# Reading the interface between a minibinder and an Alistipes DUF4840 protein

The target is a DUF4840 domain-containing protein from Alistipes: MRKSILFLWILLLLGTGGCWGQDDYLNENSPYYKALQAYVNRCFVKPAGEILTEAPVRIASELPVTIDEVTFIDMQRPDLKKKVNKLKQEGHKDYAQAISLSPVKTFGDTLSVHVDQITLSFRGKRLFTGTGSALIVDFLYDREKKTYVIIDIRWQGI

The starting binder has 92 residues: SLFEEFMKAYEQFREGKISFEEFKEKVFELMKKGGNESKEGRKEIAKALRKLVKNLSPDFKRIAEEILDRIEHRPEGNVFMRVLFLLNYLGQ

A model of the two together, with the target as the first chain:
């Protein structure tokens, strides 16, 4: 019974969530939005159109989002093969360019978001994923402005 | 050298010969040329920029000092991009 009571309290806390009435993981002030914006602005070849995006469920539920003429769309979709093939054709490549948005990592007050470049292709029914460089965006929380401030951006290779 | 170009632009800004926005534009042009400076160059850039941060309130100074630490001590990436993060933070 004590384990069941604790489990019920955990479920109640999980069920109520910390974000009641907020769709804010991808608002303009979030570190995830700012990291995606940094990605759009830091690519050697400026992206346009749609980018398939692997993200944590809470962030993926707020997709699609359009940032500076780039639309990030959820990679978890029933028509993934069709979309990958369309993006390959539009890009004139053997793969579709995509990204993987990692959960935020913390060290002290510093929060880091990773935007990993990945490639997607299908051979028959099988999805193949290649890996590339990652954009890493470091933030600090500014207590007076109540927002995250970018303090570094760097590319990390394979 | 990009370090010498930076110091020249910084001194012009400190002397009032160029505006803060003009200084940021010169740093942006340096960023496009490259941003891999020696340890000594990064140290001198950070030292010069600390003069801009000296009298900030504690909360603003905390953020500015963390950016300055990365300007001085991170050898990878683009030092002038980090300088722009600082300047944008200071200009708000």
């Amino acid at each position: 019974m004590r384990k069941s009571i604790l489990f019920l309290w955990i479920l109640l806390l999980l069920g109520t969530g910390g974000c009641w009435g907020q769709d804010d993981y991808l608002n303009e002030n979030s570190p995830y939005y700012k990291a995606l914006q940094a990605y759009v602005n830091r690519c050697f070849v400026k992206p346009a159109g749609e980018i398939l995006t692997e993200a944590p469920v809470r962030i993926a539920s707020e997709l699609p989002v359009t940032i500076d003429e780039v639309t990030f769309i959820d990679m978890q979709r029933p028509d993934l093969k069709k979309k990958v093939n369309k993006l390959k054709q539009e890009g004139h490549k053997d793969y579709a360019q995509a990204i993987s948005l990692s959960p935020v990592k913390t060290f002290g007050d510093t929060l880091s978001v990773h935007v990993d470049q990945i490639t997607l292709s299908f051979r028959g029914k099988r999805l193949f994923t290649g890996t590339g460089s990652a954009l890493i965006v470091d933030f600090l929380y500014d207590r007076e402005k109540k927002t995250y401030v970018i303090i570094d951006i760097r590319w990390q290779g394979i | 050298s990009l370090f010498e170009e930076f110091m020249k632009a910084y001194e012009q800004f400190r002397e009032g010969k160029i505006s803060f926005e003009e200084f940021k534009e010169k740093v942006f042009e340096l960023m496009k040329k490259g941003g891999n400076e020696s340890k000594e160059g990064r140290k001198e850039i950070a030292k010069a920029l600390r003069k801009l941060v000296k009298n900030l309130s504690p909360d603003f100074k905390r953020i500015a000092e963390e950016i300055l630490d990365r300007i001085e001590h991170r050898p990878e990436g683009n030092v002038f991009m980090r300088v722009l993060f600082l300047l944008n933070y200071l200009g708000q």

The site lies along the target's strands, where hydrophobic L140, V149, I150, I151 and I153 mingle with acidic D138, D142 and D152, beside a charged loop of R143, E144 and K145. The binder meets it mainly with helices 4 and 5. All structures and outcomes here are computed predictions, not measurements, and real binding may differ.

Each variant makes one swap in the binder and is compared with the parent sequence, the best design so far.

## R62I

What happens when isoleucine replaces R62 on helix 4? The variant ranks far worse. The arginine forms a salt bridge with target D109 and a hydrogen bond to the backbone of target Y141. Isoleucine can make neither, which may be why the model cannot place this binder reliably.

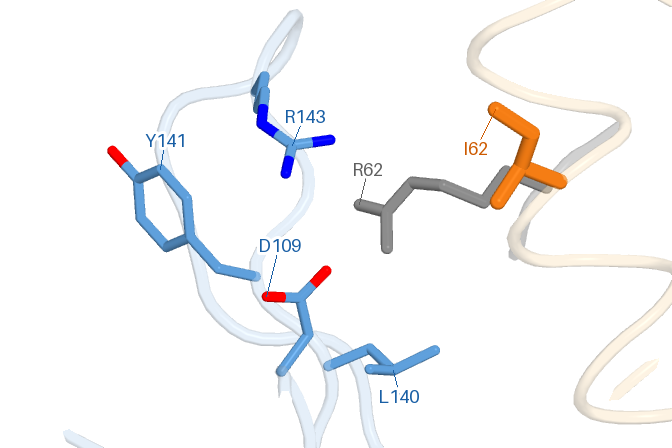
R62I laid onto the parent's pose near target D109, L140, Y141 and R143, with the old side chain gray, the new one orange and target residues blue. Dashes in these pictures mark polar contacts in a single prediction; the text goes by what most predictions agree on, which may be fewer bonds.

## D59E

Does one extra methylene on helix 4 matter? Here it does: D59E is a better predicted binder and becomes the parent sequence. Aspartate sits near the like charge of target E144. Glutamate packs against target R143 and E144, forming a salt bridge with R143 and a hydrogen bond to its backbone, while binder R70 gains packing against target D152. In this sequence, the gains seem to outweigh a closer approach to the target's acidic D142.

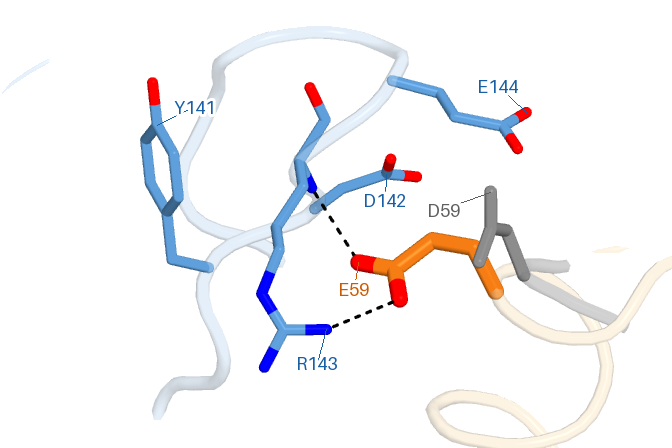
D59E beside target Y141, D142, R143 and E144.

## R82N

How does asparagine fare in place of R82 on helix 5? It ranks far worse. Arginine lies against target D152 and pairs with its charge. The short, neutral amide probably supplies neither interaction, though the variant's pose is too uncertain to inspect.

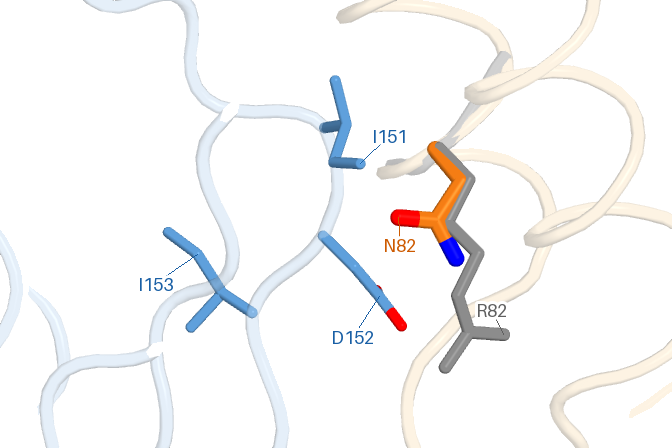
R82N laid onto the parent's pose near target I151, D152 and I153.

## E66V

What if valine replaces E66 on helix 4? The variant is more likely to bind, by the model, and the swap is kept. Glutamate touches target L140, whereas valine touches both L140 and I151, a hydrophobic pair that plausibly prefers a nonpolar neighbor. Binder R70 also trades its packing for salt bridges with target D138 and D152, so part of the benefit may be indirect.

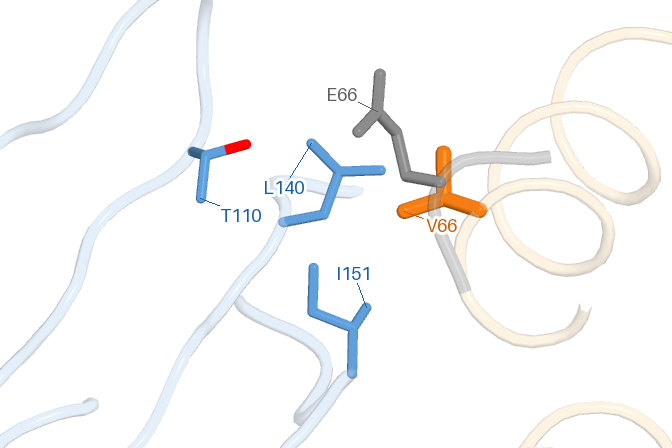
E66V with target T110, L140 and I151.

## E59H

What does histidine do at binder position 59? E59H is a far poorer predicted binder. Histidine still rests against target R143 and E144 and adds a hydrogen bond to D142, but the salt bridge and backbone hydrogen bond with R143 vanish. Binder R62 also loses its bond to target Y141. Packing here apparently cannot substitute for a negative charge.

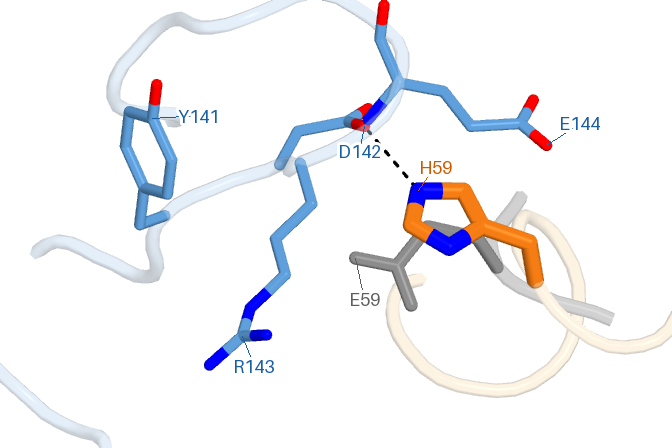
E59H beside target Y141, D142, R143 and E144.

## R62Q

How does polar glutamine compare with the binder's R62? It ranks far worse, and the model settles on no trustworthy pose. Glutamine can donate hydrogen bonds, but it is shorter and uncharged, so it probably cannot reproduce arginine's links to target D109 and the Y141 backbone.

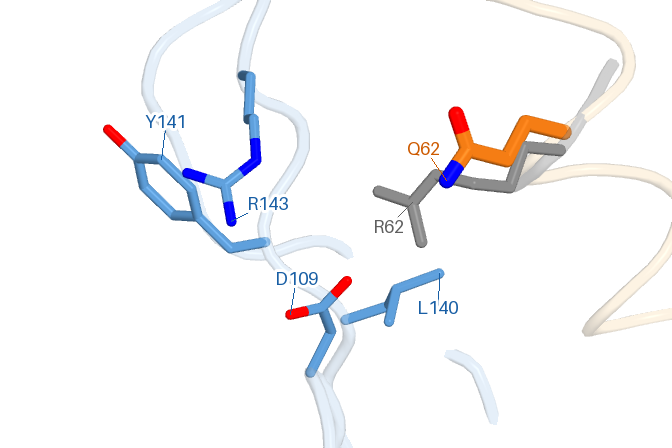
R62Q with target D109, L140, Y141 and R143.

## F85V

What follows when F85 on helix 5 shrinks to valine? The variant ranks far better and becomes the parent sequence. In the previous parent, phenylalanine contacts target I150, D152 and I153; valine keeps these and adds I151. Elsewhere, binder S57 gains a hydrogen bond to target E144 and binder R70 packs against target D152, while binder R62 loses its salt bridge to target D109. The smaller side chain may let the helix sit more comfortably on the strand.

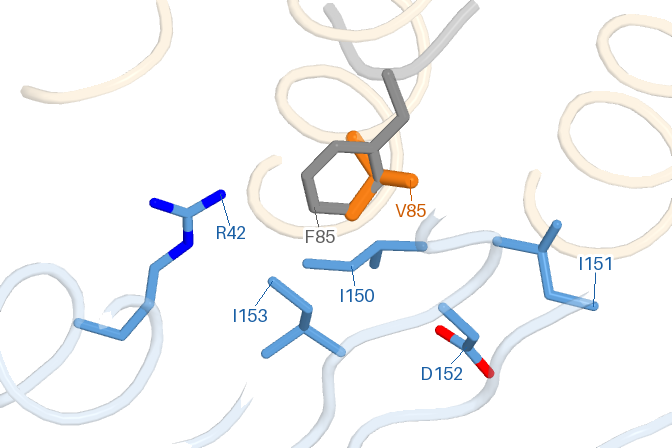
F85V among target R42, I150, I151, D152 and I153.

## R82M

What about methionine, long but neutral, in place of binder R82? This variant is less likely to bind, by the model. It still lies against target D152, but without the salt bridge. Binder R74 also loses its bridge to target D138, and binder I63 and V85 lose some packing. Length seems to do only part of arginine's job.

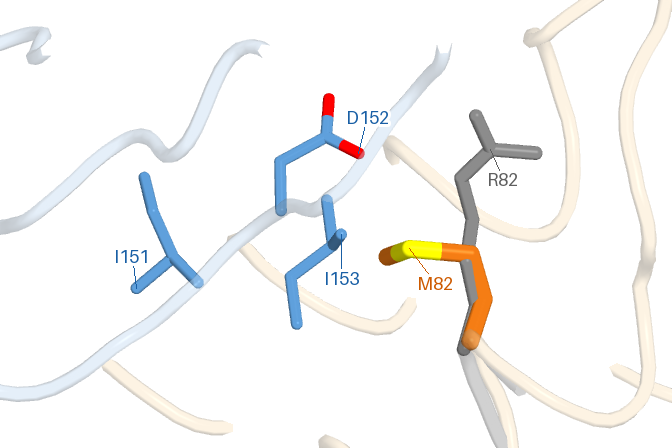
R82M near target I151, D152 and I153, with the old binder laid onto the new pose.

## E59D

What happens if binder position 59 now returns to aspartate? E59D ranks about the same, so glutamate stays. The contacts with target R143 disappear, as does the bond from binder S57 to target E144, while binder Q92 gains a hydrogen bond to target K145. Glutamate's earlier advantage seems to depend on the surrounding sequence, since either acid now serves.

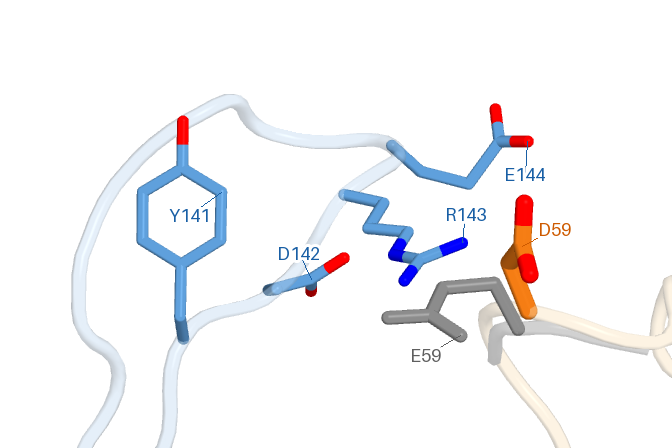
E59D beside target Y141, D142, R143 and E144.

## I63N

How does the design respond to asparagine in place of I63 on helix 4? It becomes a far poorer predicted binder. Isoleucine nestles against target L140, D142 and V149, whereas asparagine offers only a hydrogen bond to D142. Binder R62 also lets go of the target's Y141 backbone. The polar contact appears to be poor payment for the lost hydrophobic packing.

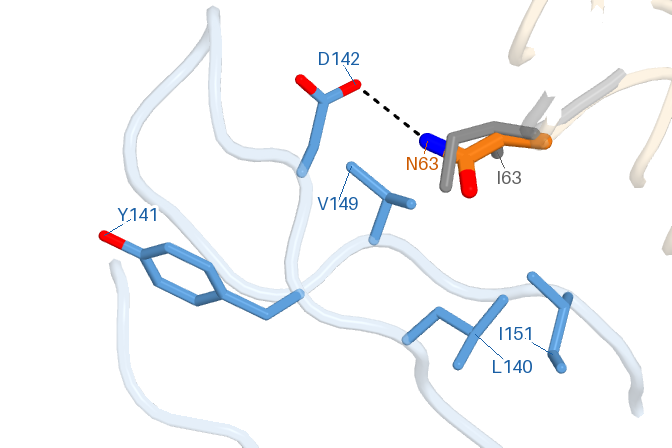
I63N among target L140, Y141, D142, V149 and I151.

## E59W

Where does tryptophan at binder position 59 stand? E59W ranks worse than the parent sequence. The ring leans on target E144 but gives up glutamate's contacts with R143. Binder S57 and R62 lose their hydrogen bonds to the target, although Q92 gains one. As with histidine, removing the acid is a likely cost.

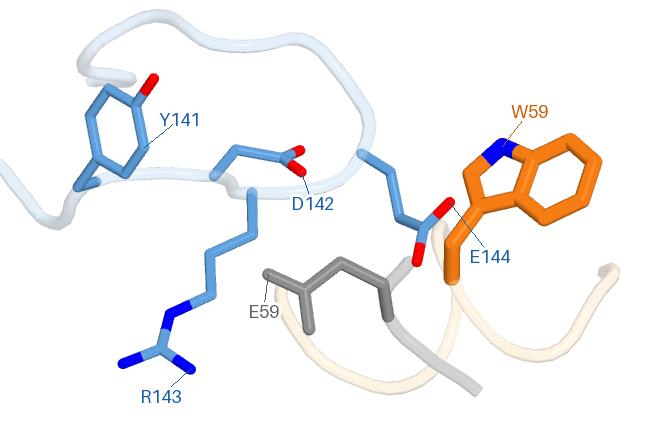
E59W beside target Y141, D142, R143 and E144.

## F28W

Does a larger ring on helix 2 change anything? F28W ranks about level with the parent sequence and is not kept. Phenylalanine only grazes target N41, while tryptophan rests against R42. This added contact at the margin seems to count for little.

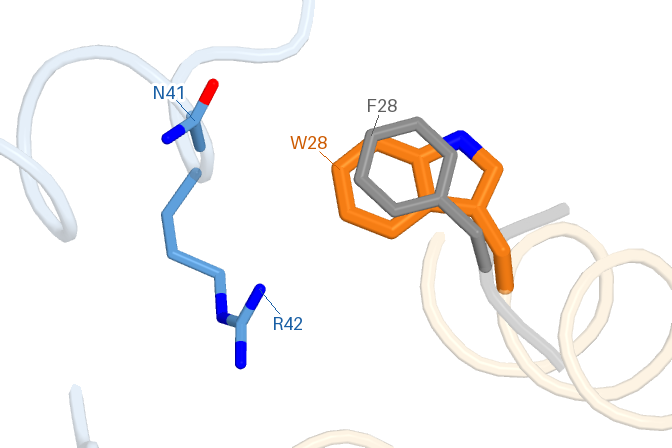
F28W near target N41 and R42.

## F28Q

And what of glutamine at the same position? F28Q is about as likely to bind, by the model, and phenylalanine stays. The faint touch on target N41 gives way to no lasting contact, suggesting that position 28 carries little of the interface.

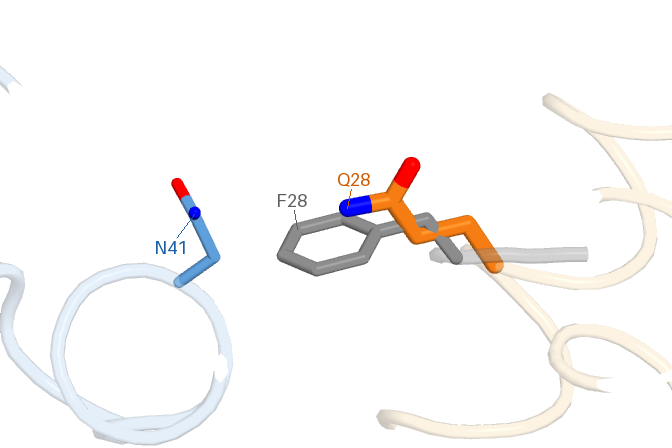
F28Q near target N41.

## I63F

What does an aromatic ring do in place of binder I63? I63F is a poorer predicted binder. Phenylalanine keeps the contacts with target L140, D142 and V149 and adds Y141. However, binder E59 loses its packing and backbone hydrogen bond with target R143, and binder S57 loses its bond to target E144. The extra bulk may disturb the fit at the neighboring loop.

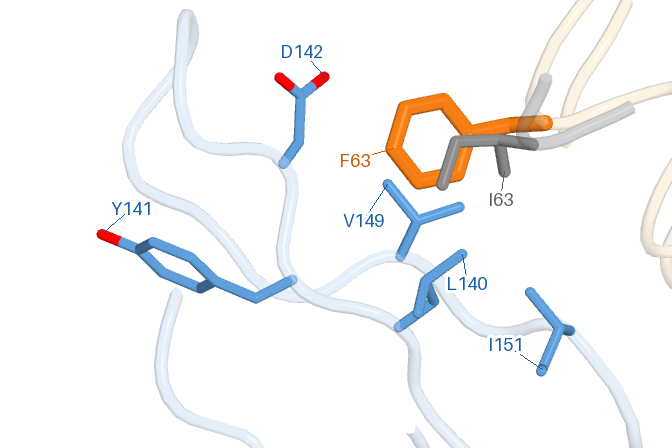
I63F among target L140, Y141, D142, V149 and I151.

## R62N

How does asparagine serve at binder position 62? R62N ranks worse. Arginine's hydrogen bond to the target's Y141 backbone goes, asparagine finds no stable partner, and binder S57 and E59 lose hydrogen bonds to the target loop. Because this parent already lacks the salt bridge to target D109, arginine's value probably includes its reach to the backbone.

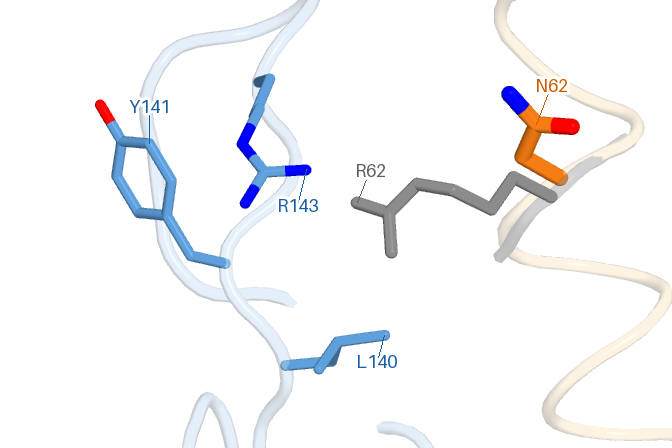
R62N with target L140, Y141 and R143.

## The design with D59E, E66V and F85V

The best design overall carries these three swaps and is a far better predicted binder than the start: SLFEEFMKAYEQFREGKISFEEFKEKVFELMKKGGNESKEGRKEIAKALRKLVKNLSPEFKRIAEVILDRIEHRPEGNVFMRVLVLLNYLGQ

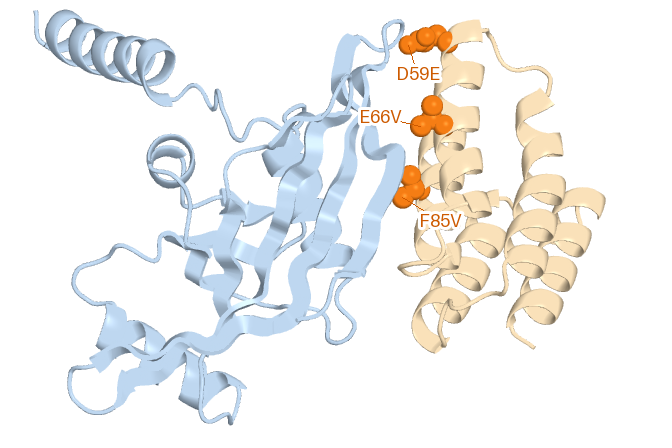
The final complex, with the target pale blue, the binder pale orange and the side chains changed by D59E, E66V and F85V as orange spheres.

So what does this target want from a binder? Along its strands, the predictions favor compact, branched hydrophobic side chains: binder I63 against target L140 and V149, binder V66 against target L140 and I151, and binder V85 against target I150 through I153.

Around that patch, they favor particular charges: arginine at binder position 82 to pair with target D152, arginine at 62 to reach the target's Y141 backbone, and an acid at 59 beside the target's charged loop. Binder R70 and R74 also pair with target D138 and D152, and binder I67, M81 and Y89 add packing, though no variant tests them. Position 28 tolerates both replacements tried.

The predictions advise against neutral replacements at binder positions 59, 62 and 82, a small polar residue at 63, an acid at 66, and bulky rings at 63 or 85.